Mutating a nanobody against Cystatin-B

A proline in a short helical turn marks the site on Cystatin-B, a cysteine protease inhibitor, that this nanobody was designed to meet. Nearby lie a loop, the face of a sheet and a longer helix. All structures and outcomes here are computed predictions, and real binding could differ.

Target sequence: MMCGAPSAAQPATAETQNMADQVRSQLEEKENKKFPVFEAVSFRSQVVAGTNYFIKVHVGDEEFVHLRVFQSLPHENKPLTLSNYQTNKAKHDELSYF

Starting nanobody: QVKLQESGGGLVQPGESLTLSCAVSVRISSFLYVGWYRQAPGKQREMVASINFTGGTYYLDSVKGRFTVSRDNTKNTVKLQMNSLKPEDTAIYYCNAQGYEDGLVVNYWGQGTQVTVSS

The predicted pose of the binder on its target:
Amino acid sequence: MMCGAPSAAQPATAETQNMADQVRSQLEEKENKKFPVFEAVSFRSQVVAGTNYFIKVHVGDEEFVHLRVFQSLPHENKPLTLSNYQTNKAKHDELSYF
Amino acid sequence: QVKLQESGGGLVQPGESLTLSCAVSVRISSFLYVGWYRQAPGKQREMVASINFTGGTYYLDSVKGRFTVSRDNTKNTVKLQMNSLKPEDTAIYYCNAQGYEDGLVVNYWGQGTQVTVSS
């Protein structure tokens, strides 16, 4: 299926933070560490069969992570999935497709 | 406690329009999807229209171009504008809100409002 281009970056909302919170444990398991600071800062979205969200999350100090979170179609009733991520990002690193 | 209350159903003639409205007892920004399902007699409930928190919309193919889902986070309402109604659209329409708790999908439903399109 042909995917649309990701949207322009937008400031995080309460919904973005909720989405980050829902996949936080998936990241913690993959990184084998806890993230007591996990503040969504900005996001981009991309329509696929569902929606990919690319979320910049502040994890303390000057360290950021970028998450790719997949939200399936509504009737599929599937949980949010952390499908990819990037660590060791800086505040002004661009949210890109990954 | 999440409550959803539909209104706006009724009896109409083919080609007419109706607007369904759903009042949600909590902030609808708490949900990743809000929208509408319908169930005709003897049929399974099917998704009609849904809208995610960024405004992306999803429609059943047979209603695309005729129905429009929208939300108002300030009024905590979800609306379904139904144009060019057909007898096939006759069903009970349910408001739905979908969220996540502990990684599990949770769906909340209203009581339903009847839409009848006469022949």
């Amino acid at each position: 299926m042909m995917c649309g281009a990701p949207s322009a970056a937008q400031p995080a909302t309460a919904e973005t933070q909720n989405m980050a919170d829902q996949v936080r444990s998936q990241l913690e398991e993959k990184e084998n560490k806890k993230f007591p600071v996990f503040e969504a800062v900005s996001f981009r979205s991309q329509v696929v069969a569902g929606t990919n969200y690319f979320i910049k999350v502040h994890v303390g100090d000057e360290e950021f992570v970028h998450l790719r979170v997949f939200q399936s179609l509504p009737h599929e009733n599937k949980p949010l999935t952390l499908s990819n991520y990037q660590t060791n990002k800086a505040k002004h690193d661009e949210l890109s497709y990954f | 406690q999440v409550k959803l209350q539909e209104s706006g159903g009724g009896l109409v003639q083919p080609g007419e329009s109706l607007t369904l409205s759903c009042a949600v007892s909590v902030r609808i920004s708490s949900f990743l999807y809000v929208g509408w399902y319908r169930q005709a007699p003897g049929k399974q409930r099917e998704m009609v229209a849904s809208i995610n928190f960024t405004g992306g919309t999803y429609y059943l193919d047979s209603v695309k171009g005729r129905f429009t889902v929208s939300r108002d986070n300030t009024k905590n309402t979800v609306k379904l504008q139904m144009n060019s109604l057909k007898p096939e659209d006759t069903a009970i329409y349910y408001c739905n809100a979908q969220g996540y708790e502990d990684g599990l999908v949770v769906n909340y439903w209203g009581q339903g409002t009847q839409v009848t399109v006469s022949s």

Numbering is sequential along each chain. Every step mutated the parent sequence, meaning the best design so far, and was compared with it.

The first step, Y33T with T54P, gave a better predicted binder. In CDR1, Tyr33 had lain across the target's Gln71, Leu73 and Pro74 and hydrogen bonded to the Ser72 backbone. The smaller threonine kept Pro74 and bonded to Gln71. In CDR2, Pro54 added the target's Tyr53 to the Phe43 contact, plausibly because its nonpolar ring suits these aromatics. Both mutations were carried forward.

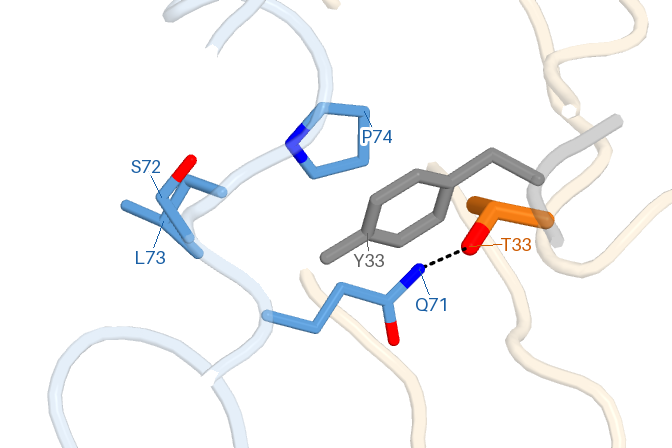
Y33T beside target Gln71, Ser72, Leu73 and Pro74, with the old side chain gray, the new one orange and target residues blue. Only one of the repeated predictions is pictured each time, with dashes for its possible hydrogen bonds; some don't hold up in repeat predictions, and the text doesn't count them.

V34L, L104K and V105P together made a better predicted binder too, and joined the parent sequence. Positions 34 and 104 had no lasting hold on the target before or after, and Pro105 rested on the target's Asn77 and Lys78 as valine had. The contacts leave the gain unexplained, though proline may stiffen CDR3.

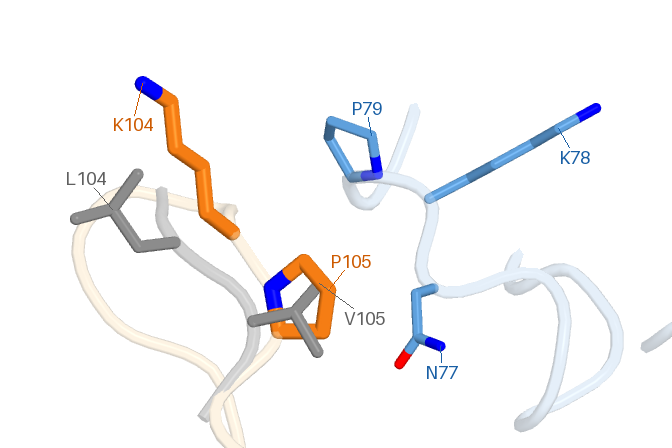
V105P and L104K near target Asn77, Lys78 and Pro79.

With S29G, Y58R and Y100W, the nanobody became a far poorer predicted binder and could not be placed reliably. In the parent sequence, Ser29 touched the target's Glu15, Tyr58 covered Leu73, and Tyr100 sat against Gln22 and Leu80. Tryptophan may have been too bulky there, or arginine too polar for a leucine surface.

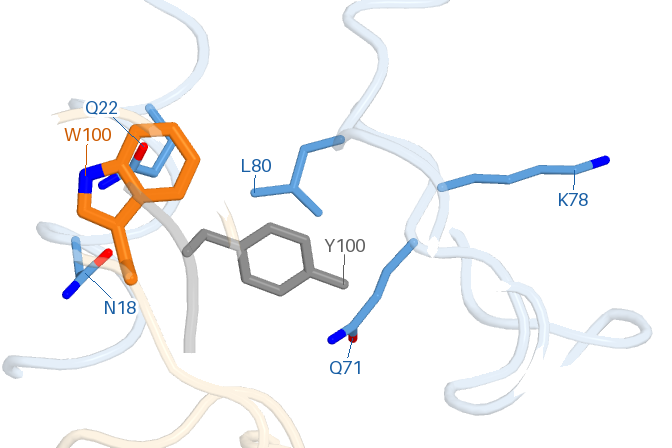
Y100W, overlaid on the parent pose, with target Asn18, Gln22 and Leu80.

S29Y, L32Y and N52S produced a much poorer predicted binder, again with an uncertain pose. Leu32 had nestled against Glu15 and Met19 of the target helix, while Asn52 had hydrogen bonded to the target's Thr51 and Tyr53. The tyrosines might crowd the helix, and serine might fall short of the sheet.

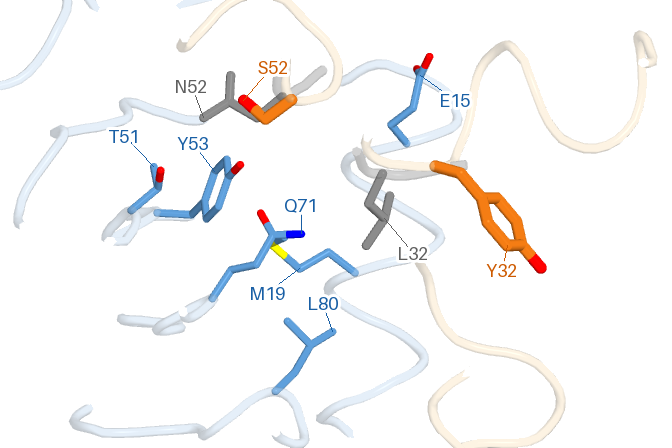
N52S and L32Y, overlaid on the parent pose, with target Glu15, Met19, Thr51 and Tyr53.

The combination of T33N, N52V and P54V was a poorer predicted binder. Asn33 and Val54 kept their predecessors' contacts. Val52, whose side chain cannot hydrogen bond, lost the links to the target's Thr51 and Tyr53 and only grazed the surface, making it the likeliest cause.

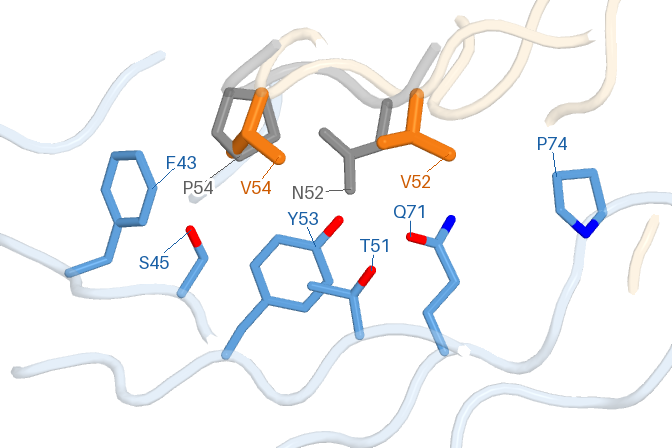
P54V and N52V near target Phe43, Thr51 and Tyr53.

L32K, T33Q and Y100L yielded a far poorer predicted binder with no dependable pose. Lysine brought a charge where Leu32 had met the target's Met19, glutamine lengthened the side chain next to Pro74, and leucine removed the ring beside Leu80. Any of these could have spoiled the fit.

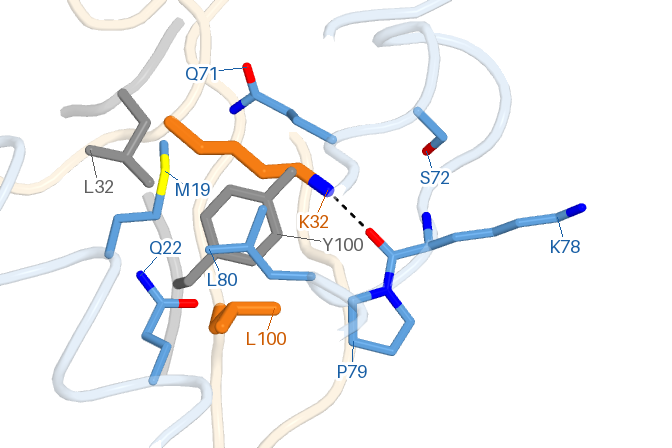
L32K and Y100L among target Met19, Gln22 and Leu80.

After S29R, P105F and N107F, the design was a much poorer predicted binder whose placement was unclear. Pro105 had leaned on the target's Asn77 and Lys78, and Asn107 had hydrogen bonded to Asn77. Large nonpolar rings may be ill suited to that polar part of the loop.

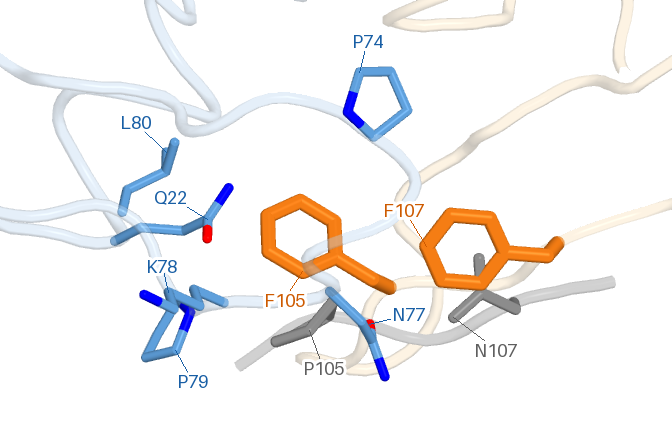
P105F and N107F near target Asn77, Lys78 and Pro79.

F53T, Y58W and D102G left a far poorer predicted binder, also without a trustworthy pose. The nanobody's Phe53 had bridged the target's helix (Glu15, Thr16, Met19) and sheet (Phe43, Tyr53), a span threonine is probably too small to fill. Tryptophan's bulk by Leu73, or glycine's flexibility near Gln22, may have contributed.

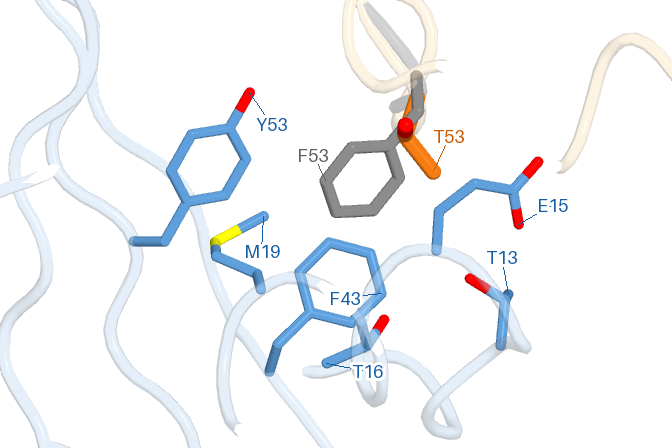
F53T with target Glu15, Thr16, Met19, Phe43 and Tyr53.

From T33A, G56I and Y100F came a better predicted binder. Ala33 gave up the hydrogen bond to the target's Gln71 but stayed on Pro74, and the backbone of neighboring Leu32 now bonded to Gln71. Ile56 reached the target's Val47, a nonpolar contact that glycine had lacked. Phe100 preserved tyrosine's contacts with Gln22 and Leu80, suggesting that the hydroxyl was dispensable. All three entered the parent sequence, their separate contributions unknown.

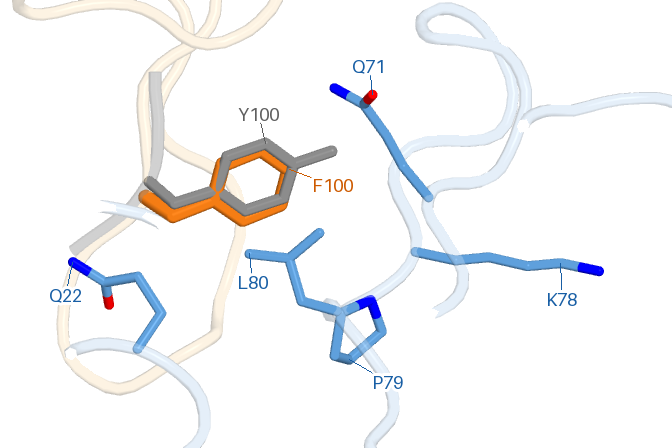
Y100F beside target Gln22, Pro79 and Leu80.

L32R, N52A and G103M resulted in a far poorer predicted binder. Arg32 abandoned the target's Glu15, Asn18 and Met19 for Gln71 and the Lys78 backbone, and Ala52 lost the hydrogen bonds to the sheet. Met103 touched Gln22 but lacked glycine's backbone bonds to Gln22 and Leu80, perhaps because a side chain prevents so close an approach.

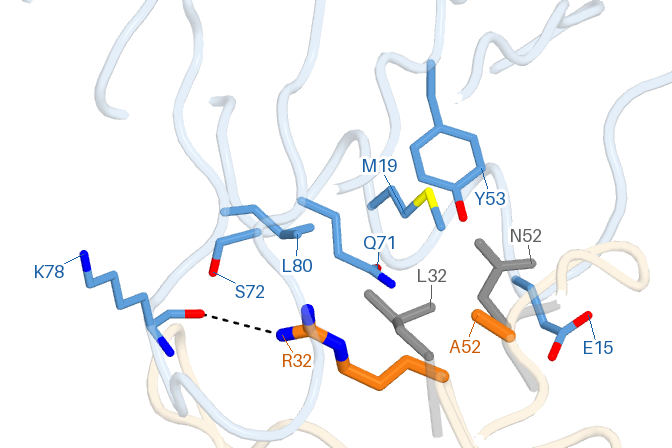
L32R and N52A near target Glu15, Met19, Tyr53, Gln71 and Lys78.

The variant carrying S29A, F100N and D102V was a much poorer predicted binder. Asn100 hydrogen bonded to the target's Gln22 and touched Asn18, but left Leu80. Val102 lost the backbone bond to Gln22, and Ala29 only brushed Glu15. A polar contact apparently could not make up for these losses.

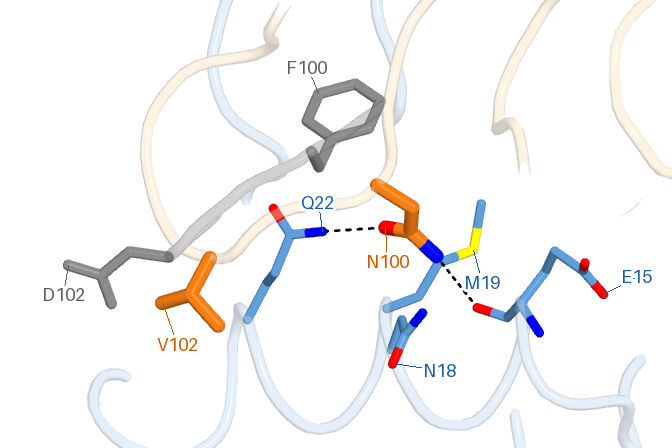
F100N and D102V, with the parent overlaid on the new pose, near target Asn18, Met19 and Gln22.

L32N, F53W and P105Q made a far poorer predicted binder. Trp53 reached the same target residues as phenylalanine, and Gln105 added hydrogen bonds to Asn77. However, Asn32 traded leucine's packing on the helix for a bond to Gln22, and the nanobody's Ala33, Tyr37 and Pro54 slipped off Pro74, His75 and Phe43, respectively. Snug packing seems to have mattered more than extra hydrogen bonds.

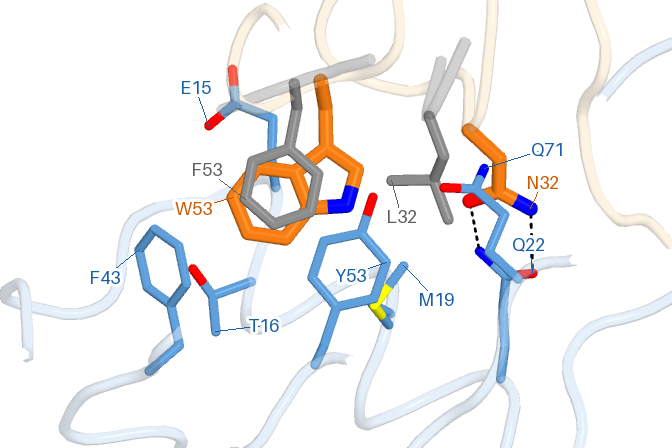
F53W and L32N with target Met19, Gln22, Phe43 and Tyr53.

Pairing S29K with P105E gave a much poorer predicted binder that had no reliable pose. The new charges might have been expected to complement the target's Glu15 and Lys78, which Ser29 and Pro105 had touched. Exposed salt bridges often add little, however, and losing proline may have loosened CDR3.

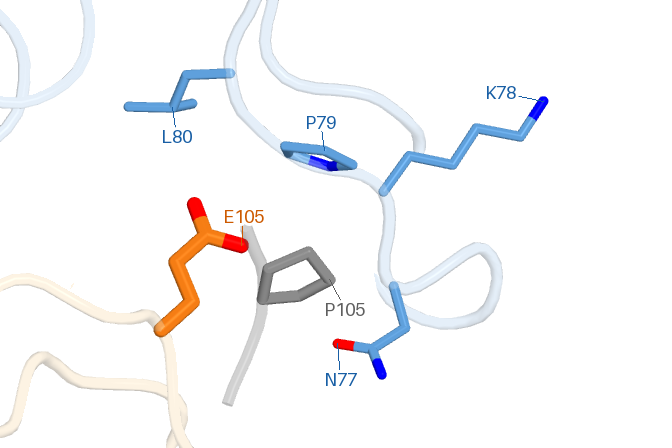
P105E beside target Asn77, Lys78 and Pro79.

With F53Q and D102Q, the outcome was a far poorer predicted binder. Gln102 retained the backbone bond to the target's Gln22. Gln53 bonded to Thr13 and still touched Glu15, but let go of Thr16, Met19, Phe43 and Tyr53, which points to the missing ring as the main cost.

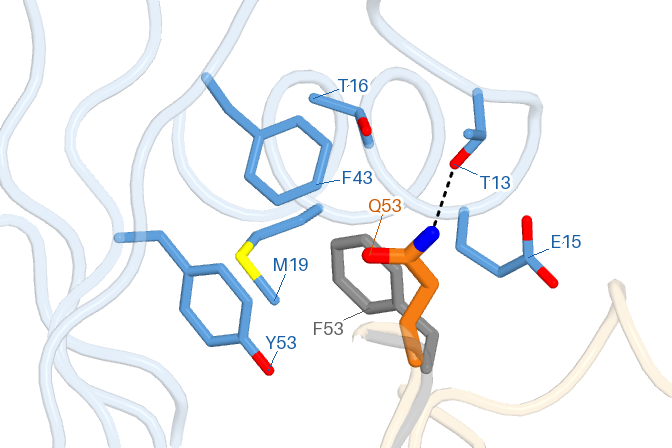
F53Q with target Thr13, Glu15, Met19, Phe43 and Tyr53.

P54L plus N107S was a much poorer predicted binder. Leu54 held the target's Phe43 but not Tyr53, and the shorter Ser107 lost the hydrogen bond to Asn77. The nanobody's Asn52 and Phe53 also lost Thr51 and Met19, respectively, so proline may help position its CDR2 neighbors.

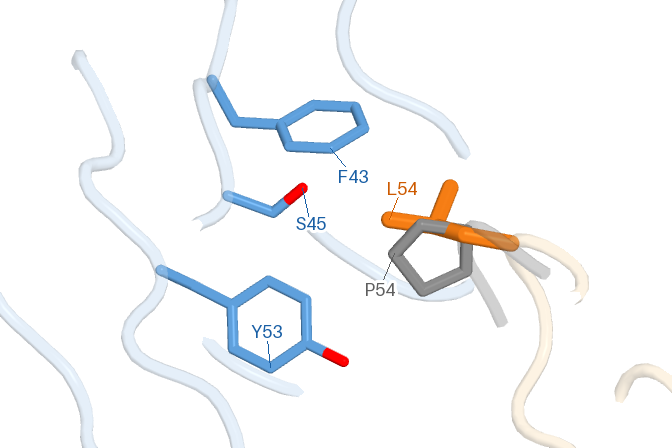
P54L near target Phe43, Ser45 and Tyr53.

S29A, L32I and Y58F, modest changes chemically, produced a far poorer predicted binder. Phe58 still covered the target's Leu73, while Ala29 hardly met Glu15. Ile32 kept Glu15 but lost Asn18, Met19 and the backbone bond to Gln71. Since isoleucine branches closer to the backbone than leucine, shape may matter here as well as hydrophobicity.

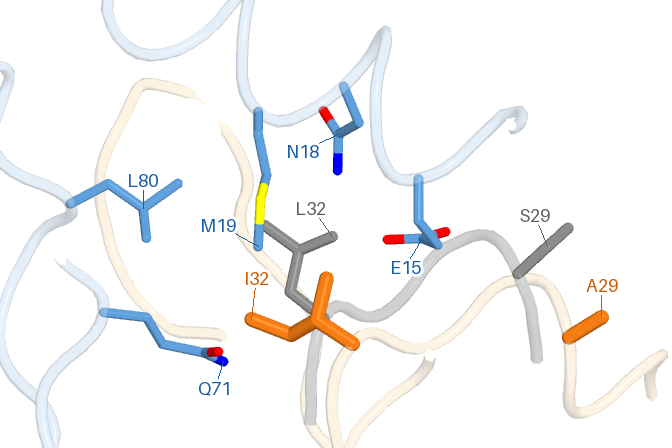
L32I and S29A near target Glu15, Asn18, Met19 and Gln71.

A much poorer predicted binder, with its pose in doubt, followed from F53L and N107D. Leucine lacks the flat ring that had met the target's Met19, Phe43 and Tyr53, and aspartate cannot donate a side-chain hydrogen bond to Asn77 as asparagine can. Either could be responsible.

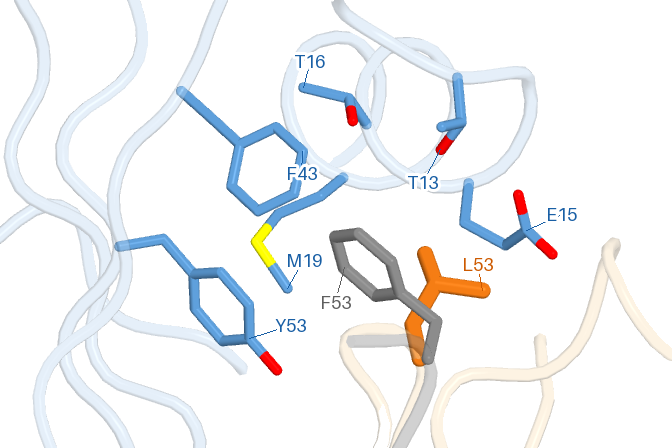
F53L, overlaid on the parent pose, with target Met19, Phe43 and Tyr53.

L32T with E101V gave a far poorer predicted binder. Position 101 only skimmed the target's Gln22 in either form. Thr32 hydrogen bonded to Gln71 but no longer packed against Glu15, Asn18 or Met19, and Ser29 came off Glu15. Lost contact with the helix is the likelier explanation.

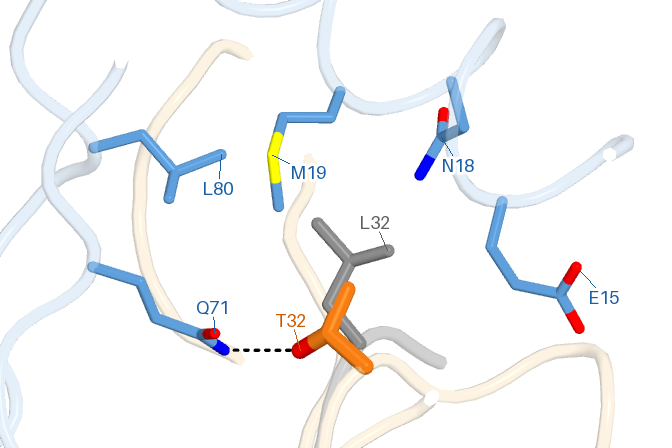
L32T with target Glu15, Asn18, Met19 and Gln71.

The best design overall carried T33A on top of the original Y33T, together with V34L, T54P, G56I, Y100F, L104K and V105P. It was a far better predicted binder than the starting nanobody, with a confidently modelled interface.

Final nanobody: QVKLQESGGGLVQPGESLTLSCAVSVRISSFLALGWYRQAPGKQREMVASINFPGITYYLDSVKGRFTVSRDNTKNTVKLQMNSLKPEDTAIYYCNAQGFEDGKPVNYWGQGTQVTVSS

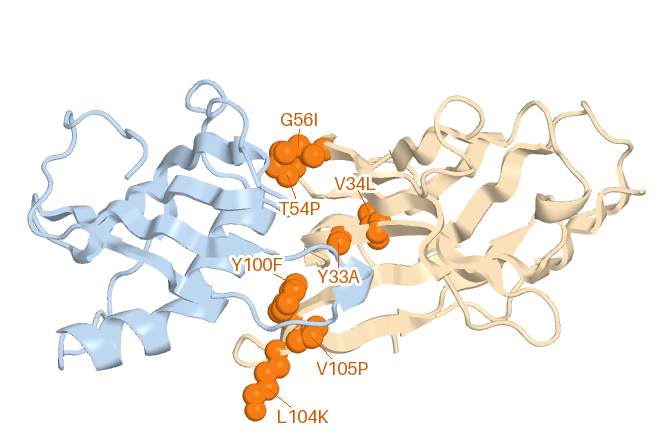
The final complex, with the target pale blue, the nanobody pale orange and side chains that differ from the start as orange spheres.

Although no mutation was tested alone, the predictions favor close nonpolar packing on this target. The patch spanning its Met19, Phe43 and Tyr53 was best served by phenylalanine at nanobody position 53, with leucine at 32 on the helix and proline at 54 on the sheet. Isoleucine at 56 reaches the target's Val47, tyrosine at 58 covers Leu73, and phenylalanine at 100 meets Gln22 and Leu80. The target's Pro74 and His75 suit a small residue at 33, alongside framework Tyr37 and Met47.

The favored polar contacts are from nanobody Asn52 to the target's Thr51 and Tyr53, and from Gln98 and Asn107 to Asn77. Serine at 29 and proline at 105 are worth keeping, as is glycine at 103, whose backbone bonds to the target's Gln22 and Leu80. The predictions argue against trading packing at 32, 53 or 100 for polar contacts, against stripping the amides from 52 and 107, and against assuming that a similar hydrophobic side chain will fit equally well.